Interviewer: The target is the Immunity protein Imm33 domain-containing protein.

Target sequence: MQKHYKLNHKELADLASGRGLCVTTDKIVVDGAPVGYMVREEPEDDQDSGWRFFAGDEDDKYIDNPKNFSLLDLNVLANYDQSIVPFIDAPVGAAFDKVEGEFYDASDEAGE

Starting binder: SLAYELMRRWIEMIRMLEEIDELYEENPELYEELAEKFDETFGEAEQVIVDNGVITMDVLMDFYEIALEIYRKVMEIKRRQ

Computed backbone of the complex, before any changes:
């Protein structure tokens, strides 16, 4: 395996357990960047939390490459970056953008 | 989006695996050879997922294709019953 993930699944703290699966990019789970953008889309079914997480600097070419994406339990993502925890119960359609290190409501801009 | 497609593929794969498991439990002797292939393949997949905590698109697509192959064979056997 050419990828080296930053976190061992077996050593996880209980930060966001029982909330389902999310999707993120290698910028977070491989490169170790903090989450810079997060959006809660309509869940596919009861396994899906609806949450999608990005570092915020993924360009269009990066986003168009399926190999850059990973599926994981929301608790696993929270262990990579605990800063998302206060926001994970926001309703479907919520979006947050990190500006100067703080998350701001970006729901009017969702889908960017 | 690719995030949406990744989640959809995962859900579809899980549903196929659940149906395969149910059919095996109903008639283990009928599906024994496919169950051995299933256990070997997805035992390795499960270990990769447990060790990393993440499921990449590459890993998902590999498992999805194998699940689909097994699923089609299981359904063919079921149809003949």
């Amino acid at each position: 395996m050419q990828k080296h993930y930053k976190l061992n699944h077996k050593e996880l703290a209980d930060l966001a357990s029982g909330r389902g699966l999310c999707v993120t990019t290698d910028k977070i789970v491989v490169d170790g960047a903090p989450v810079g953008y997060m959006v809660r889309e309509e869940p596919e079914d009861d396994q899906d939390s609806g949450w999608r997480f990005f570092a915020g600097d993924e360009d269009d070419k990066y986003i168009d490459n399926p190999k850059n994406f990973s599926l994981l339990d929301l608790n696993v993502l929270a262990n990579y970056d605990q800063s998302i925890v206060p926001f994970i119960d926001a309703p479907v359609g919520a979006a947050f953008d990190k500006v100067e290190g703080e998350f701001y409501d970006a729901s009017d801009e969702a889908g960017e | 989006s690719l995030a949406y497609e990744l989640m959809r593929r995962w859900i579809e794969m899980i549903r196929m695996l659940e149906e395969i498991d149910e059919l095996y439990e109903e008639n283990p002797e009928l599906y024994e050879e496919l169950a051995e292939k299933f256990d070997e393949t997805f035992g390795e997949a499960e270990q990769v997922i447990v060790d990393n905590g993440v499921i990449t698109m590459d890993v998902l697509m590999d498992f999805y294709e194998i699940a689909l192959e097994i699923y089609r064979k299981v359904m063919e056997i079921k149809r003949r019953q």

Designer: All structures and outcomes here are computed predictions, with no measurement to confirm them.

Interviewer: What does changing binder Leu6 to Phe do?

Designer: It is predicted to weaken binding. Leu6, in the first helix, rests against target Val23, Phe69, Ser70 and Leu71. The ring may be too bulky there, but this candidate's placement is too uncertain to tell.

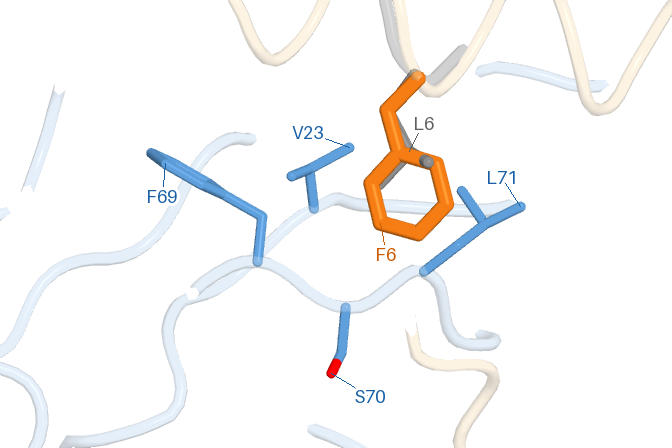
Leu6 to Phe, with the old side chain gray, the new one orange, and target Val23, Phe69, Ser70 and Leu71 blue. Here and below, any dashes link polar atoms that lie close in one sampled model; only those that persist from model to model count as bonds in the text.

Interviewer: And binder Tyr4 to Asn?

Designer: Predicted binding strengthens, so this becomes the parent, the design that replacements build on. Tyr4 lies against target Glu44 and hydrogen-bonds to it, whereas Asn bonds to target Glu41 and Arg52. A smaller side chain may fit this charged patch better.

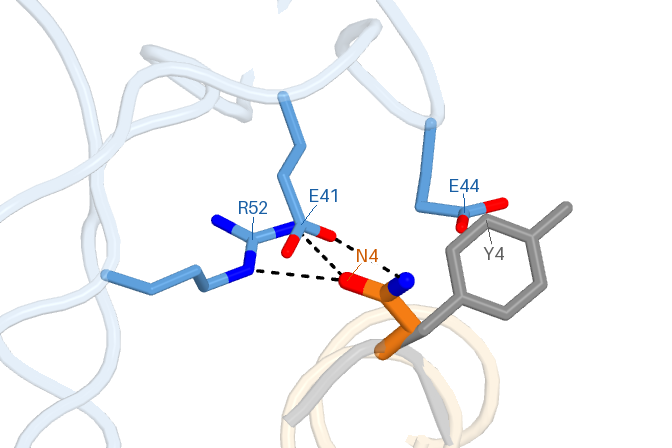
Tyr4 to Asn, beside target Glu41, Glu44 and Arg52.

Interviewer: What about Gly53 to Gln, in the binder's loop?

Designer: Expected binding is about the same, and the parent stays. Like glycine, the flexible, polar Gln only grazes the target near Leu71 and Leu72.

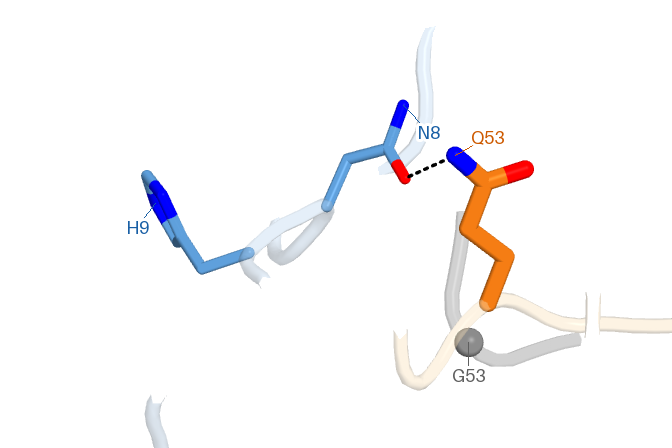
Gly53 to Gln, with target Asn8 and His9.

Interviewer: Suppose the binder takes Leu2 to Ala and Leu6 to Pro together.

Designer: The pair is predicted to strengthen binding greatly, and both carry forward. Ala2 keeps target Asp64 and Pro66 but releases Asn65 and Phe69. Pro6 keeps target Phe69 and trades Ser70 and Leu71 for Val23, while binder Glu5 gains target Pro66. Compact residues may let the helix tip settle better, and proline is often tolerated near a helix's start. Neither replacement can be credited separately.

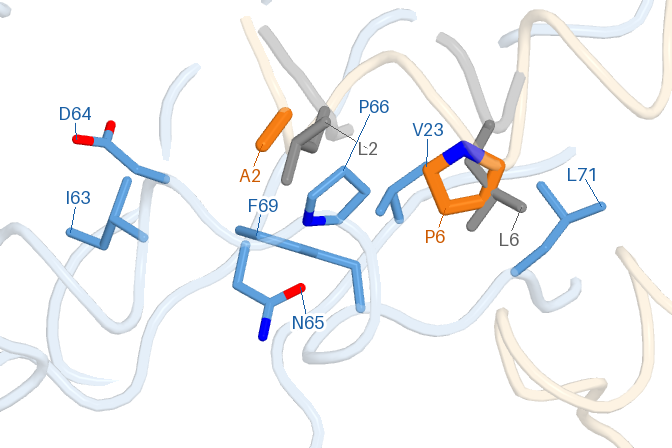
Leu2 to Ala and Leu6 to Pro, with target Val23, Asp64, Pro66 and Phe69.

Interviewer: How does binder Gly53 to Leu fare?

Designer: Modelled binding weakens, so Gly stays. Leu reaches target Leu12 and Val76, a hydrophobic match that leaves the loss unexplained. Perhaps seating it there strains the loop.

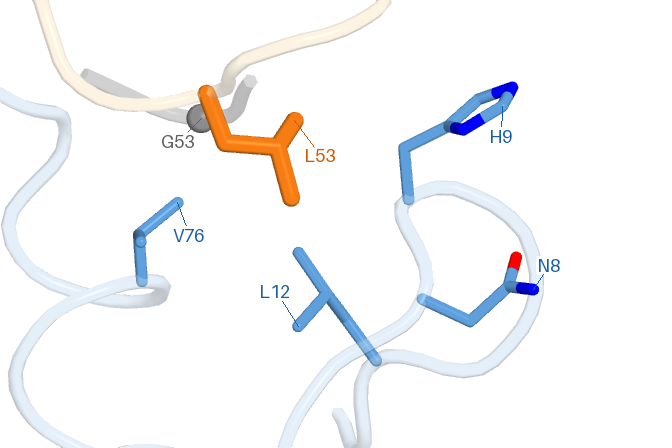
Gly53 to Leu, near target Leu12 and Val76.

Interviewer: And Ile55 to Gln, in the same loop?

Designer: That is predicted to weaken binding sharply, and it is dropped. The backbone hydrogen bond with target Leu71 survives, but the side-chain packing against that leucine disappears. A polar amide seems a poor substitute for Ile's branched hydrocarbon.

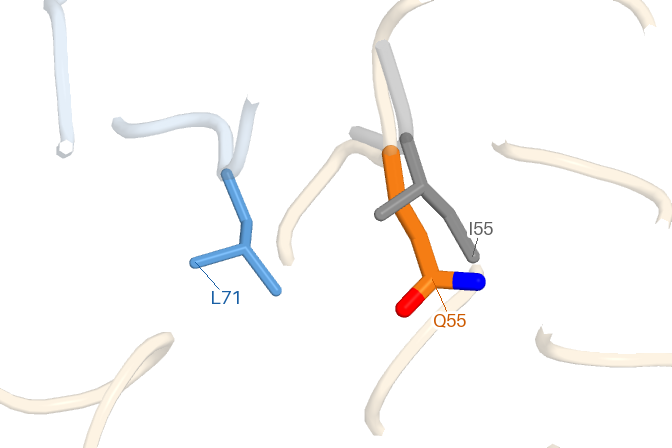
Ile55 to Gln, beside target Leu71.

Interviewer: What happens with binder Met7 to Lys?

Designer: Binding is expected to be far weaker. From the first helix, Met7 nestles among target Leu21, Cys22, Val23, Glu44, Asp48 and Leu71. Lys makes a salt bridge with target Asp45 but loses Cys22, Val23 and Leu71. The charge pair apparently cannot repay that nonpolar packing, so Met remains.

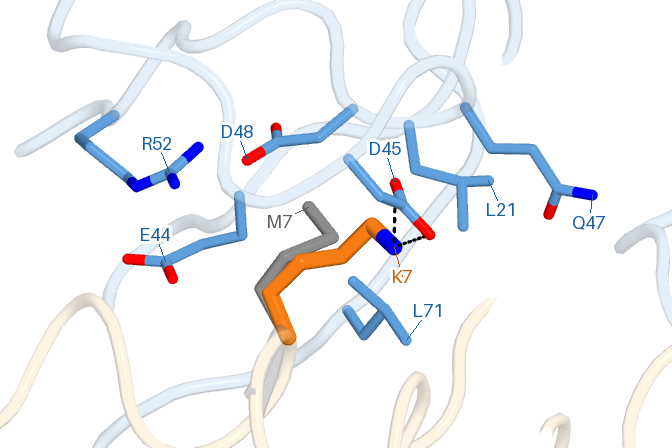
Met7 to Lys, among target Leu21, Glu44, Asp45, Asp48 and Leu71.

Interviewer: A turn along that helix, what about Trp10 to Thr?

Designer: It weakens predicted binding and is set aside. Both residues touch target Leu71, so the contacts offer no clear reason, though the broad indole may cover it better.

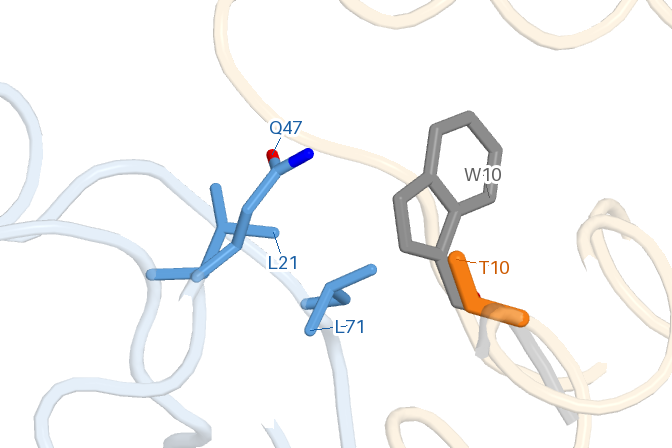
Trp10 to Thr, with target Leu21, Gln47 and Leu71.

Interviewer: And Val50 to Leu, in the binder's second helix?

Designer: This candidate is predicted to bind more weakly than the parent, which stands. A backbone hydrogen bond to target His9 gives way to packing against Asn8, possibly a poor exchange on a polar stretch.

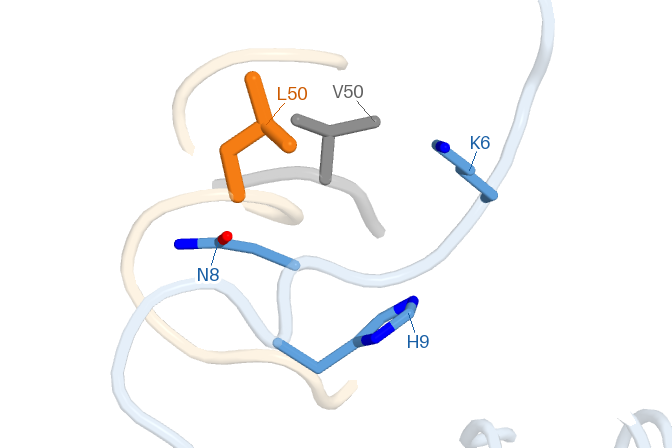
Val50 to Leu, near target Lys6, Asn8 and His9.

Interviewer: What does binder Gly53 to Tyr do?

Designer: Computed binding weakens, and Gly is retained. Tyr hydrogen-bonds to the backbone of target Lys10 and lies against Leu12 and Val76. As with Leu, reaching that patch may carry a cost the contacts don't reveal, one that Gln avoids.

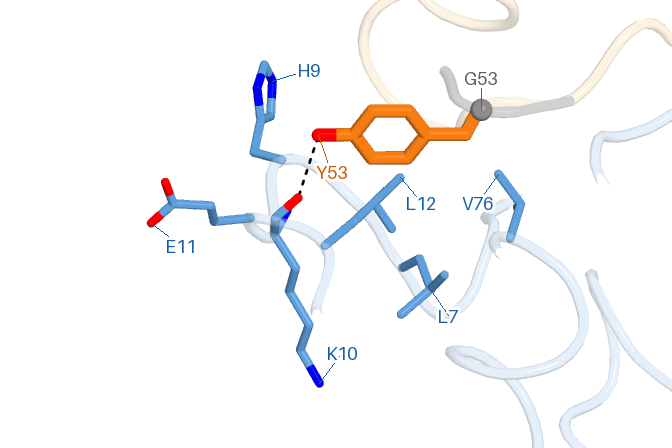
Gly53 to Tyr, with target Lys10, Leu12 and Val76.

Interviewer: How about its loop neighbour, Val54 to Tyr?

Designer: That is predicted to strengthen binding, giving a new parent. Val touches only target Leu72, while Tyr also reaches Val29 and Val30. The ring probably spans a hydrophobic patch that Val is too short to cover.

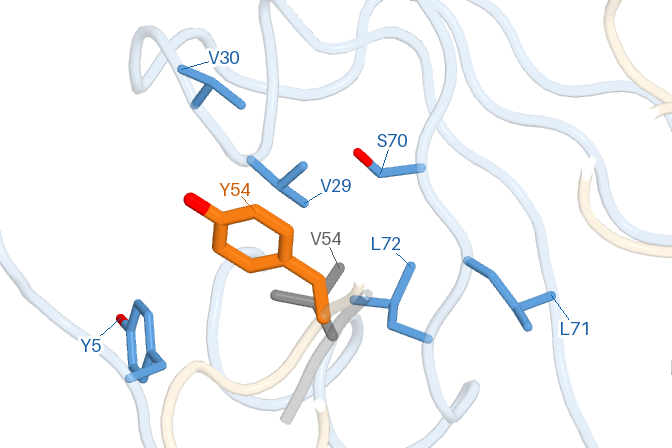
Val54 to Tyr, beside target Val29, Val30 and Leu72.

Interviewer: And taking that Tyr54 to Gly?

Designer: Predicted binding falls, so Tyr stays. Packing against target Val29, Val30 and Leu72 vanishes, and a new backbone hydrogen bond to target Gln2 apparently does not compensate.

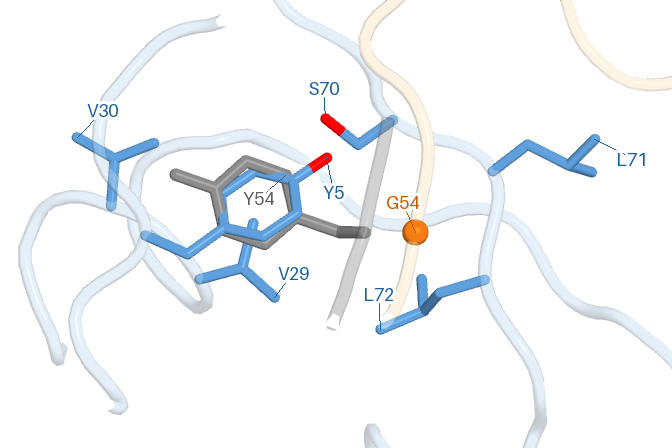
Tyr54 to Gly, with target Val29, Val30 and Leu72.

Interviewer: What about Asp51 to Glu, in the binder's second helix?

Designer: Modelled binding is essentially unchanged, as is the choice of parent. Asp skims target Tyr5, while Glu keeps the same charge and forms a backbone hydrogen bond to target Lys10, with no evident benefit.

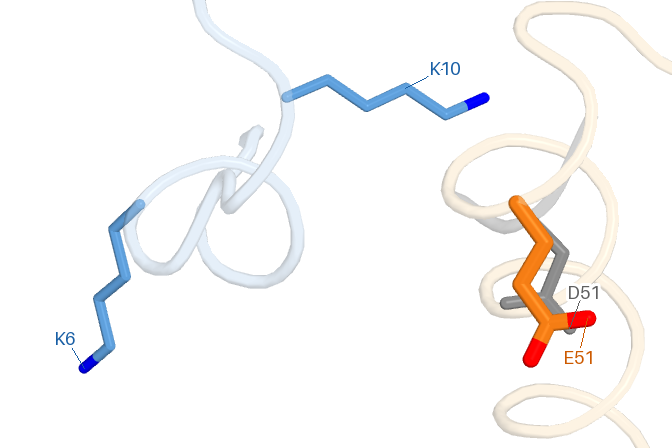
Asp51 to Glu, near target Lys6 and Lys10.

Interviewer: And binder Asn4 to Val?

Designer: Expected binding holds about level, and Asn stays. Val gives up the hydrogen bonds to target Glu41 and Arg52 and leans on Glu44. Those bonds thus look dispensable, and Asn's earlier gain may owe more to removing the bulky Tyr.

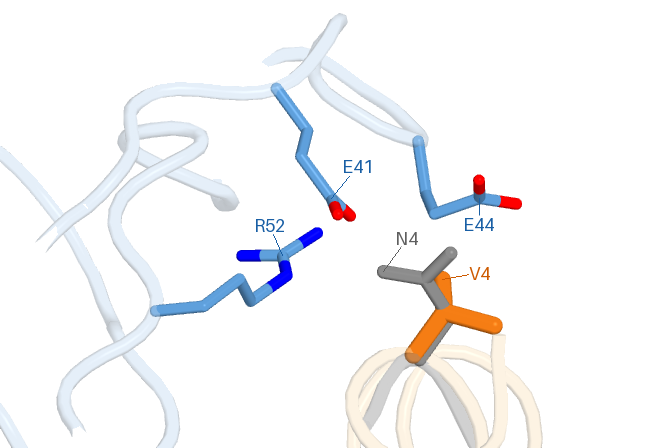
Asn4 to Val, beside target Glu41, Glu44 and Arg52.

Interviewer: What if the binder combines Val50 to Leu with Ile55 to Tyr?

Designer: Together they are predicted to weaken binding, and neither is kept. Position 50 has no stable contact before or after. Tyr55 holds the backbone bond with target Leu71 but loses the packing, the binder shifts, and its Asp58 leaves target Lys67. The ring may fit poorly, though Leu50 was also unfavorable alone in an earlier parent.

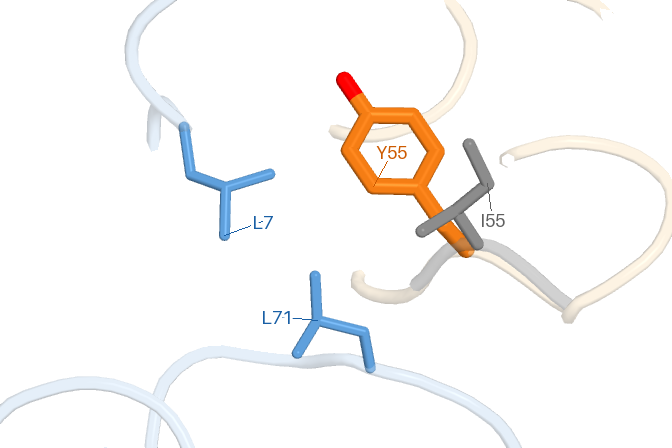
Ile55 to Tyr, with target Leu7 and Leu71.

Interviewer: And binder Met7 to Leu with Thr56 to Ser?

Designer: Weaker binding is predicted, so the parent stands. Leu7 retains much of Met's packing but misses target Cys22 and Glu44, while loop residue 56 only brushes the target either way. Met's unbranched chain may fit better, but the effects are not separated.

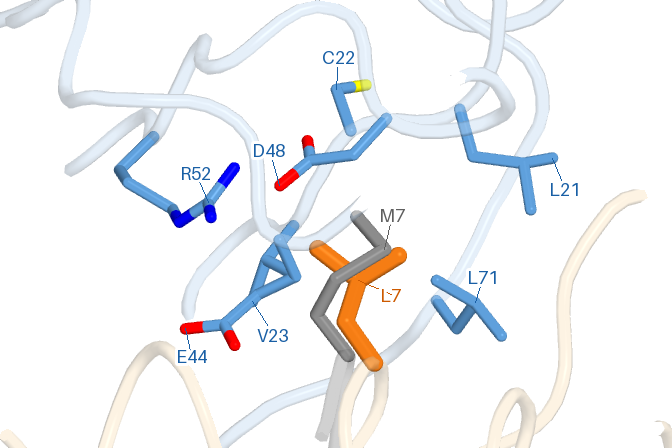
Met7 to Leu, among target Leu21, Cys22, Val23, Glu44 and Leu71.

Interviewer: How do binder Val50 to Glu and Tyr54 to Ala fare together?

Designer: They weaken computed binding and are not adopted. Glu50 gains a backbone hydrogen bond to target His9. Ala54 touches target Tyr5 and Leu72 but loses Val29 and Val30. That echoes the Gly54 candidate, although Glu50 may contribute too.

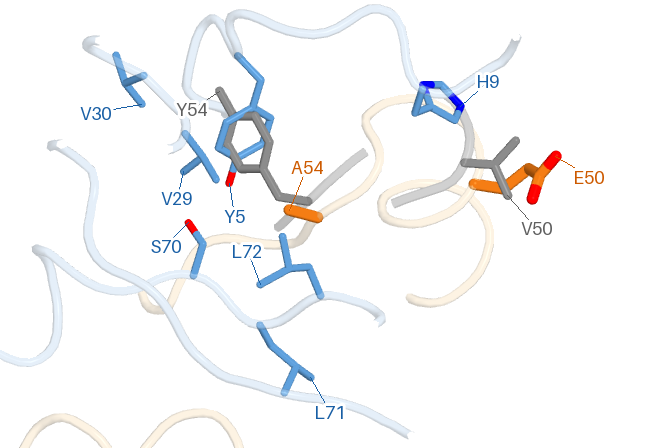
Val50 to Glu and Tyr54 to Ala, with target Tyr5, His9, Val29, Val30 and Leu72.

Interviewer: Which candidate comes out best overall?

Designer: The one carrying Leu2 to Ala, Tyr4 to Asn, Leu6 to Pro and Val54 to Tyr. It is predicted to bind far more strongly than the start, with a confidently modelled interface.

Final binder: SAANEPMRRWIEMIRMLEEIDELYEENPELYEELAEKFDETFGEAEQVIVDNGYITMDVLMDFYEIALEIYRKVMEIKRRQ

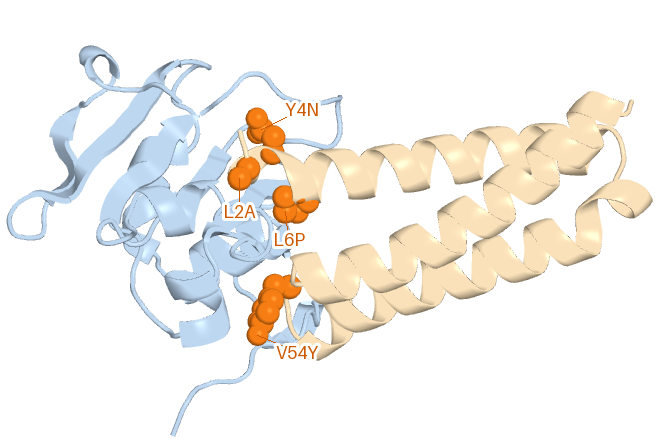
The final complex, with the target pale blue, the binder pale orange and side chains that differ from the start as orange spheres.

Interviewer: So what does this target want from a binder?

Designer: In the binder's first helix, the predictions favor the compact pair Ala2 and Pro6 near target Pro66 and Phe69, and a modest residue such as Asn or Val at position 4. They prefer Met7 against target Leu21, Cys22 and Val23, and Trp10 over target Leu71.

In the loop, they favor aromatic Tyr54 across target Val29, Val30 and Leu72, and hydrophobic Ile55 on target Leu71. Binder Ile55 and Met57 also pair their backbones with target Leu71 and Phe69, respectively.

They disfavor rings at binder positions 4 and 6, Lys at 7, Thr at 10, Leu at 50, Leu or Tyr at 53, Gly at 54 and Gln at 55. The steepest predicted losses come from putting a charged or polar side chain where Met7 or Ile55 supplies nonpolar packing.